Scientist: The target is a bacterial MxaD family protein.

Target sequence: MAKAYYSLVLDHPADRVWSVIRPFDHYAWAGVVAETVIEDGRRGDQVGSVRRVTYRGQTLRQKLLAHSDAGRSYTYAFCGEPPFPVQHYEATIRVSPVVEMNAAFVEWWATFDCAADDRGRMIDQFERSGFAVWLGALRRFMAEADDPTVTPRPDTA

Starting binder sequence: KKKKFSKEQESGFLAWFLISAPAFAEQNGVDPEEVEKLFEKIEKLAKKGNIDEVYRAVSEFFDRYQ

The two are predicted to dock like this:
């Protein structure tokens, strides 16, 4: 069992950060303008929902395995065989409050099996080309969403 | 060791990097032309089934701008 992991602290309340990432079909916060939809009209917080991400004619499909508002986390996998030389790939993103600072600790990780000679490369790739990039984009998204000179927050209207 | 990916797997693999590379480039001040060169290279390699070479090209891209 291999694990790829990345985390950061955001200067925003945990519930606010969670409200942004909790819909499985909301992906604009990751810094990529891609068409993202939930297949078959299912909800973005419904276990079993499939997220289809389409960019430049290429399509990635992922299935929601667990979703917890109480835990501020969700877990997903690829539909069918992963598009990497790995098996049993599951990824989780979780938001935890840093109560003393009213901030958010955000973790993103994946667990998977792979050949020993692929292990280091796969861990490095998921961390550096995925989680670190997308969490860095989340930091920018949250800063812009809360800036009164830019865009009103997408929460309650 | 040589694994042939299905067309669906190849598309998902490309999509995964296509959605991450632009954000990475913006965060690190990388010229957009370098991202487009990467996309062309990995798309061509993936069509030939050279998946290990795609992994290497992607890794080299991210290493170059760390």

Colleague: All structures and binding outcomes here are computed predictions, not experimental measurements.

Scientist: Does Trp16→Phe/Ile19→Met in the binder leave binding intact?

Colleague: Yes, predicted binding is essentially untouched. The smaller Phe16 keeps the target's Phe84, Phe126 and Trp134, giving up Phe78, Ser129 and Gly130 while reaching Leu60. Met19 retains isoleucine's contacts and adds target Val53. Both remain hydrophobic, which probably suits this nonpolar patch. The starting design stays as the baseline.

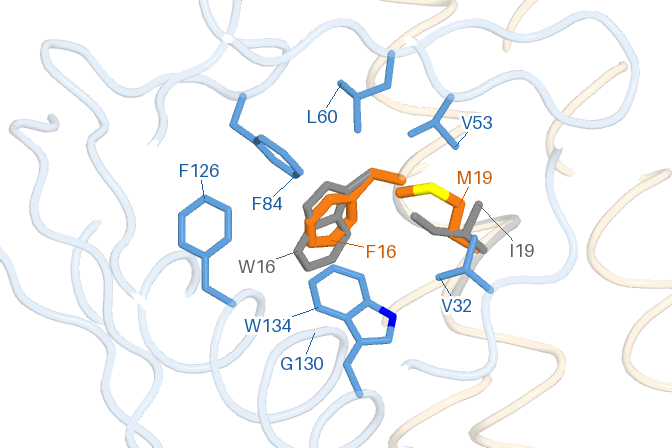
Trp16→Phe/Ile19→Met near target Val53, Leu60, Phe84 and Trp134, with old side chains gray, new ones orange and target residues blue. Throughout, dashed lines are the polar contacts of just the one model drawn; the text goes by what most predictions agree on, which may be fewer bonds.

Scientist: After Gln9→Phe/Phe13→Tyr/Phe17→Ile/Ile19→Arg, does the binder attach better?

Colleague: No, it is predicted to attach less well. Phe9 cannot make glutamine's hydrogen bond to the backbone of target Pro82, and Ile17 only grazes the surface its predecessor covered. Arg19 bonds to target Tyr27, but brings a positive charge among hydrophobic residues and close to target Arg51. Any of these may outweigh Tyr13's new hydrogen bond to target Gln125.

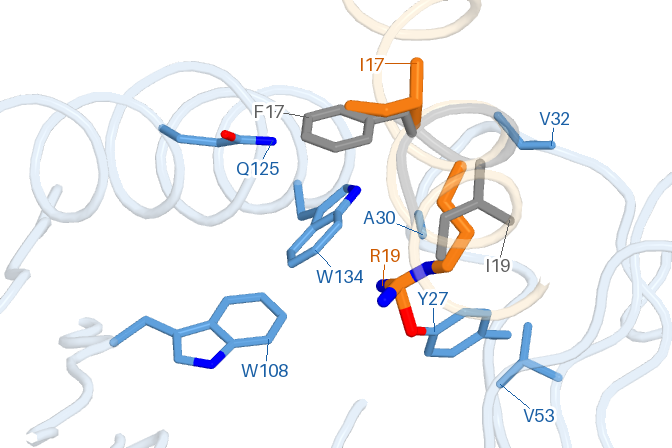
Ile19→Arg/Phe17→Ile with target Tyr27, Val53, Gln125 and Trp134.

Scientist: How does Ser11→Tyr/Tyr55→Arg look for binding?

Colleague: Poor; modelled binding deteriorates. Ser11's hydrogen bonds to target Gln58 and the Thr59 backbone disappear, as does the neighbouring backbone bond from binder Gly12 to Thr59. Binder Arg55 bonds to the backbone of target Pro83, but gives up the ring's packing against Phe84 and Pro85. Either edit could be responsible.

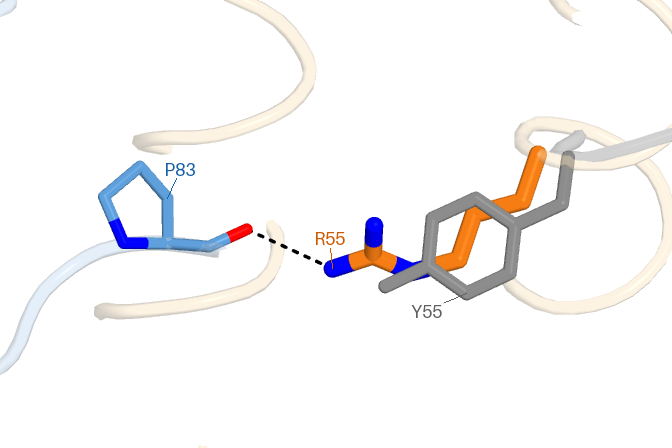
Tyr55→Arg beside target Pro83, with the old binder laid onto the new pose.

Scientist: In your view, does Trp16→Tyr/Ser20→Thr/Gln66→Trp make the binder stick better?

Colleague: No, predicted binding stays roughly where it was. Tyr16 retains only target Phe84 and Trp134. Thr20 hydrogen-bonds to target Trp134 instead of the Ser129 backbone and touches Val133, while Trp66 rests against target Arg128. The gains may offset the losses, and the baseline is unchanged.

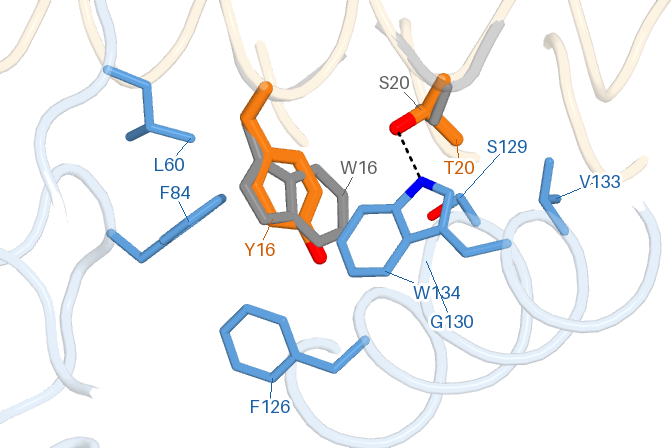
Trp16→Tyr/Ser20→Thr with target Phe84, Ser129, Val133 and Trp134.

Scientist: Does Phe5→Thr/Gln9→Tyr/Glu36→Tyr/Asp52→Thr leave binding intact?

Colleague: No, it severely impairs predicted binding. This candidate cannot be placed reliably on the target, so its contacts are unknown. In the baseline, Phe5 lies against target Pro83 and Phe84, Gln9 bonds to target Pro82, Glu36 forms a salt bridge with target Arg56, and Asp52 grazes target Arg121. Removing several anchors together may be too much.

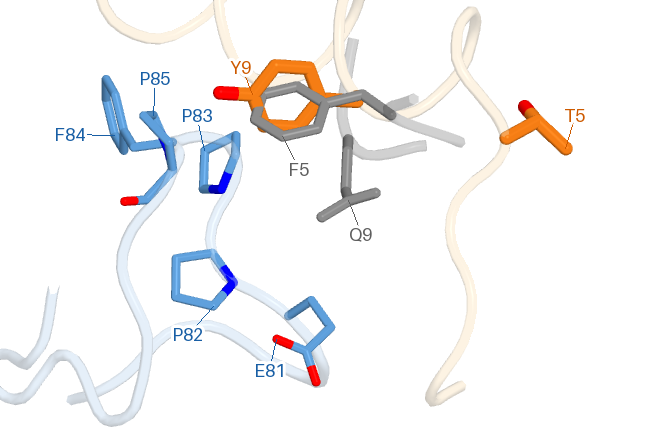
Gln9→Tyr/Phe5→Thr with the target loop from Glu81 to Pro85.

Scientist: Can you say whether the binder attaches better after Ile19→Leu/Ser59→Asp?

Colleague: Yes, it is predicted to attach better, and this candidate becomes the baseline. Leu19 keeps target Tyr27, exchanges Val32 for Val53, and makes a backbone hydrogen bond with Trp134. Ser59 had no lasting contact, whereas Asp59 forms a salt bridge with target Arg121. A better hydrophobic fit and charge pairing are both plausible causes, but they cannot be separated here.

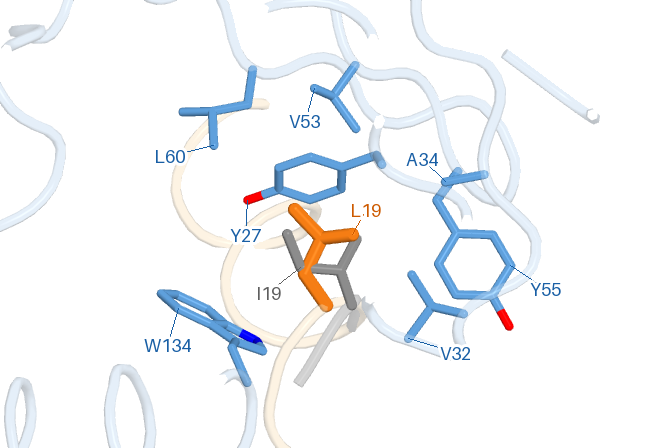
Ile19→Leu among target Tyr27, Val32, Val53 and Trp134.

Scientist: How does Leu14→Ile/Leu18→Phe/Ala23→Ile/Tyr55→Phe look?

Colleague: Promising: computed binding improves, and all four edits join the baseline. Ala23 scarcely reached target Val133, but the larger Ile23 packs against Val32, Val133 and Trp134. Phe18 keeps target Tyr55 and Arg56 and adds Gln58, which binder position 14 touches before and after. Binder Phe55 loses the tyrosine's contacts, so fuller packing at 23 and 18 seems the likelier explanation.

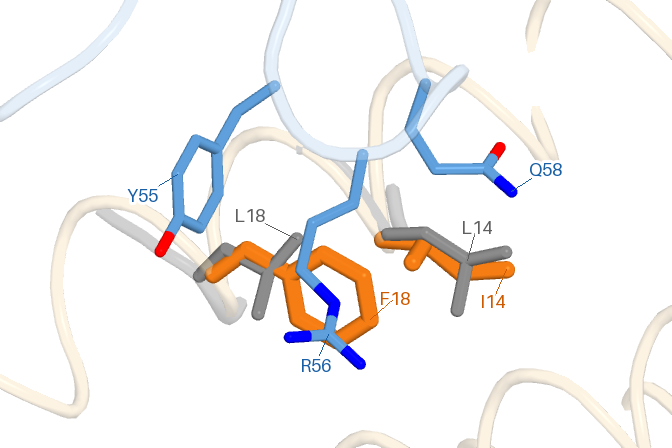
Leu18→Phe/Leu14→Ile with target Tyr55, Arg56 and Gln58.

Scientist: Does Phe5→Leu/Ile14→Lys/Trp16→Phe/Phe18→Tyr make it stick better?

Colleague: No, it makes predicted binding worse. Leu5 loses the ring's hold on target Pro83, Phe84 and Pro85. Lys14 and Tyr18 keep their predecessors' partners, and Phe16 trades target Gln125 for Trp134. Since Phe16 was tolerated earlier, position 5 is a reasonable suspect, although the binder's Ser20 also loses its hydrogen bond to Trp134.

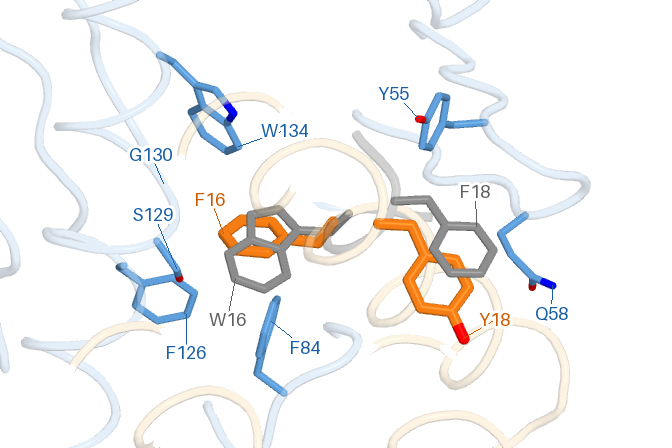
Trp16→Phe/Phe18→Tyr with target Tyr55, Gln58, Phe84 and Trp134.

Scientist: Does Ser11→Gln/Asp59→Trp leave binding intact?

Colleague: Yes, it is essentially untouched in the prediction, so the baseline stands. Gln11 loses serine's hydrogen bonds and merely brushes target Gln58 and Thr59. In this baseline Asp59 only skims target Gln125, whereas Trp59 bonds to it and lies against Arg121, perhaps compensating. Losing the Ser11 bonds is therefore not always costly overall.

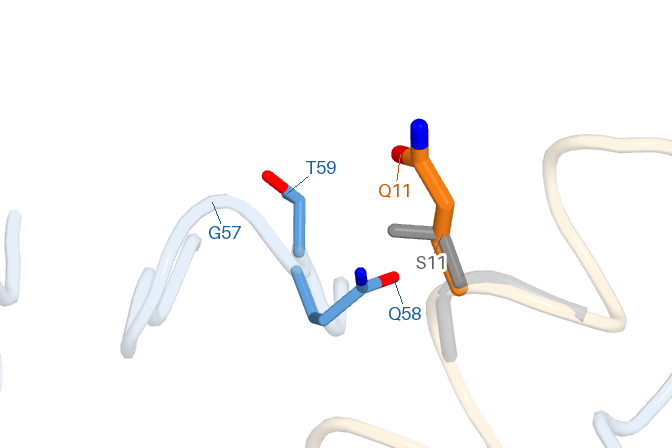
Ser11→Gln beside target Gly57, Gln58 and Thr59.

Scientist: After Lys3→Tyr/Phe17→Met/Asn50→Leu, does it attach better than before?

Colleague: No, it is expected to attach about as before, and the edits are not kept. None of the old residues held a stable contact. Tyr3 now reaches target Pro85 and hydrogen-bonds to Asp118 and Arg121, Met17 meets target Phe84, Gln125 and Ser129, and Leu50 stays clear. Meanwhile, binder Ser20 loses its bond to target Trp134. Extra contacts need not mean stronger predicted binding.

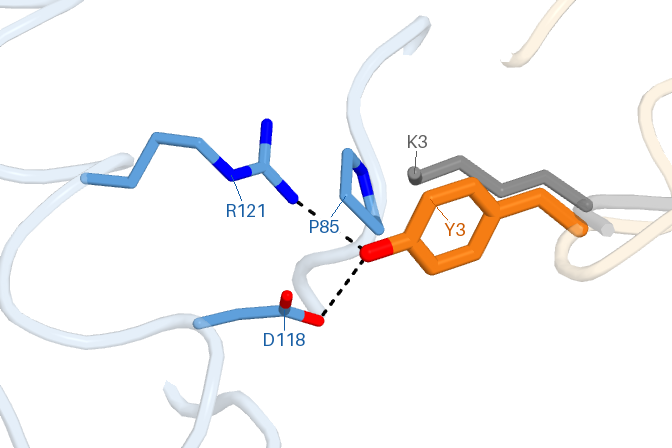
Lys3→Tyr with target Pro85, Asp118 and Arg121.

Scientist: How does Ile14→Leu/Ser20→Leu/Glu36→Asp look for binding?

Colleague: Poor; predicted binding weakens. Leu14 still touches target Gln58. Leu20 replaces serine's hydrogen bond to target Trp134 with packing against Gly130, Val133 and Trp134. Asp36 keeps the negative charge but loses the salt bridge to target Arg56, probably because it is one carbon shorter. Either lost polar interaction could matter.

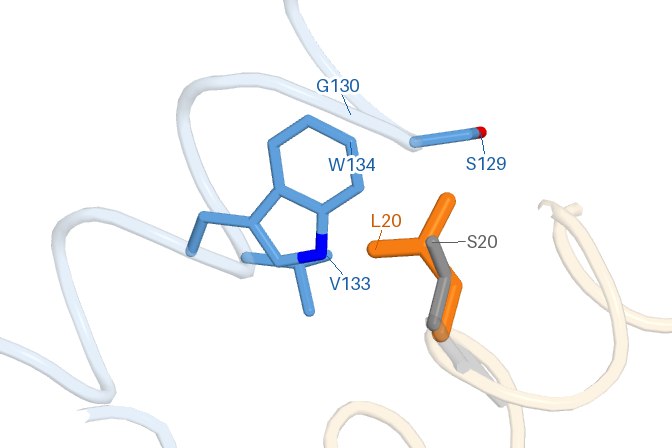
Ser20→Leu with target Ser129, Gly130, Val133 and Trp134.

Scientist: Would you expect Lys3→Met/Gln27→Leu/Gln66→Asp to make it stick better?

Colleague: No, computed binding stays roughly level, and the baseline holds. Met3 gains contact with target Pro85, and Asp66 turns a glancing contact with target Arg128 into a salt bridge. Leu27 sits against target Val133 and Gly136, but lacks the amide that bonded to Val133's backbone, which may cancel those gains.

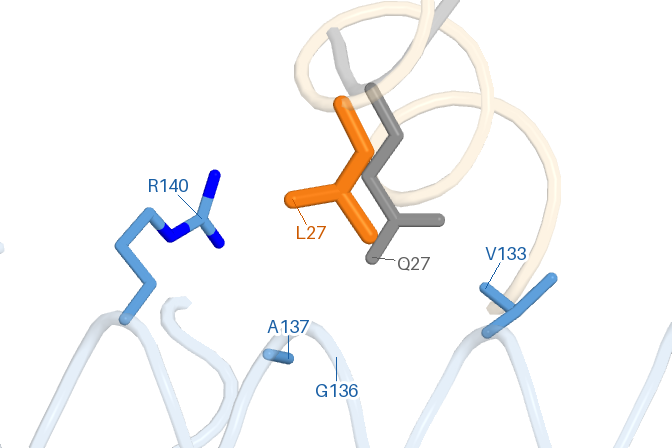
Gln27→Leu with target Val133, Gly136, Ala137 and Arg140.

Scientist: Is binding left intact by Ile14→Lys/Trp16→Phe/Leu19→Gln/Gln27→Met?

Colleague: No, predicted binding is impaired. Leu19 lay against target Val53 and Trp134, while Gln19 puts a polar amide among target Val32, Ala34, Tyr55 and Trp134. Met27 loses the backbone bond to target Val133, Phe16 exchanges target Gln125 and Ser129 for Gly130, and Lys14 stays on target Gln58. Together with the Arg19 candidate, this suggests that position 19 needs a nonpolar residue, though neither isolates it.

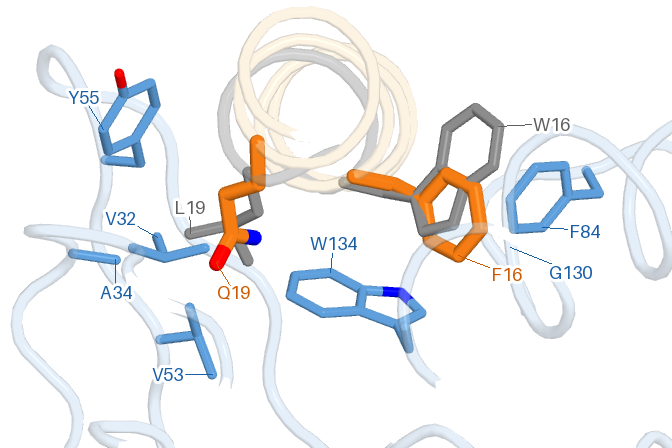
Leu19→Gln/Trp16→Phe with target Val32, Tyr55, Phe84 and Trp134.

Scientist: Does the binder attach better after Lys3→Tyr/Glu26→Asn/Phe61→Leu?

Colleague: Yes, it is predicted to, and this becomes the baseline. Unlike lysine, Tyr3 again rests on target Pro85 and bonds to Asp118 and Arg121. Asn26 gives up glutamate's salt bridge to target Arg140, and binder position 61 has no steady contact either way. Binder Trp16 now packs against target Phe78 and Phe126 and bonds to Ser129. Tyr3 brought similar contacts earlier without a net gain, so the contacts do not fully explain this result.

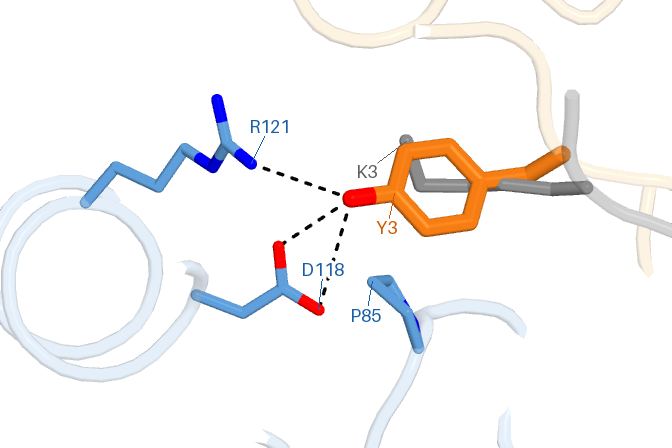
Lys3→Tyr beside target Pro85, Asp118 and Arg121.

Scientist: How does Gln9→Phe/Phe17→Leu/Asp52→Lys look?

Colleague: Very poor; predicted binding deteriorates sharply, with no dependable bound arrangement. In the baseline, Gln9 bonds to the backbone of target Pro82, Phe17 meets target Phe84 and Ser129, and Asp52 forms a salt bridge with target Arg121. Phenylalanine cannot supply that hydrogen bond, and lysine might repel the arginine, but both explanations are inferences from the old contacts.

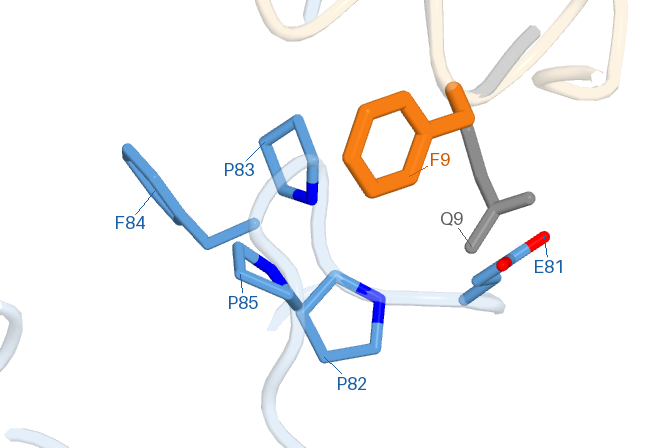
Gln9→Phe with target Glu81, Pro82, Pro83, Phe84 and Pro85.

Scientist: Does Ser6→Asn/Lys7→Pro/Glu10→Leu make the binder stick better?

Colleague: No, modelled binding stays about where it was, and the edits are not carried forward. These positions lie largely outside the interface before and after, with Asn6 just brushing target Glu81. Elsewhere, binder Phe5 loses target Pro83 and Phe84, while binder Leu19 and Pro22 gain target Val32 and Tyr55, respectively.

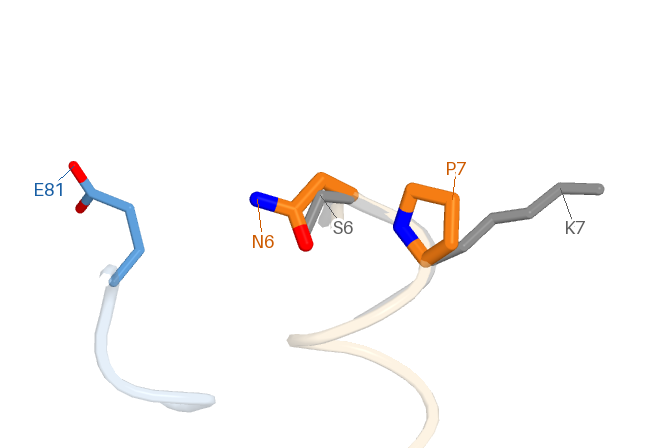
Ser6→Asn/Lys7→Pro with target Glu81.

Scientist: Which design is best overall?

Colleague: The one carrying Lys3→Tyr/Leu14→Ile/Leu18→Phe/Ile19→Leu/Ala23→Ile/Glu26→Asn/Tyr55→Phe/Ser59→Asp/Phe61→Leu. It is predicted to bind far better than the start, with a confidently modelled interface.

Final sequence: KKYKFSKEQESGFIAWFFLSAPIFANQNGVDPEEVEKLFEKIEKLAKKGNIDEVFRAVDELFDRYQ

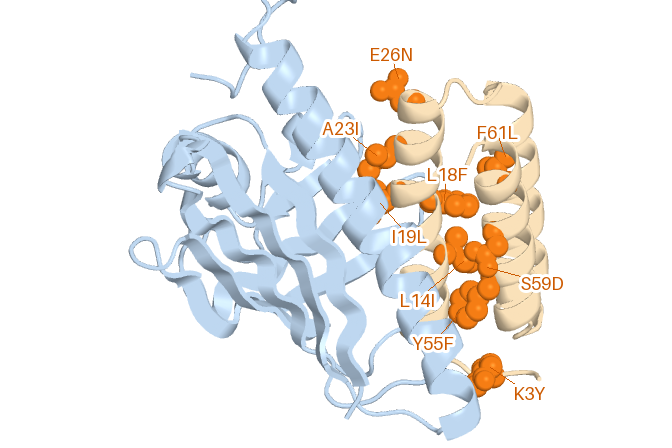
The whole final complex, with the target pale blue, the binder pale orange and side chains that differ from the start as orange spheres.

Scientist: What does this target want from a binder?

Colleague: The predictions favor a first helix with a broad hydrophobic face, though the edits came in groups and each position's preference is inferred. Aromatic Phe13, Trp16 and Phe17 gather around target Phe84, with other rings sometimes tolerated at 16. Phe18 covers target Tyr55, Arg56 and Gln58, while aliphatic Leu19 and Ile23 meet target Trp134 and nearby valines. Ahead of the helix, the rings of Tyr3 and Phe5 lie along the target's Pro83 to Pro85 loop.

Around that face, they favor polar side chains that bond to the target's backbone: binder Gln9 to Pro82, Ser11 to Thr59, Ser20 to Ser129 and Gln27 to Val133. Binder acids pair with target arginines: Glu8 with Arg61, Glu36 with Arg56, Asp52 with Arg121, and Asp59 and Asp63 with Arg128.

The predictions argue against an aromatic at binder position 9, a polar or charged residue at 19, leucine at 20, and replacing Phe5 or Glu36. Most of all, they favor keeping Gln9 and Asp52, both of which are replaced in the candidates with the largest predicted losses.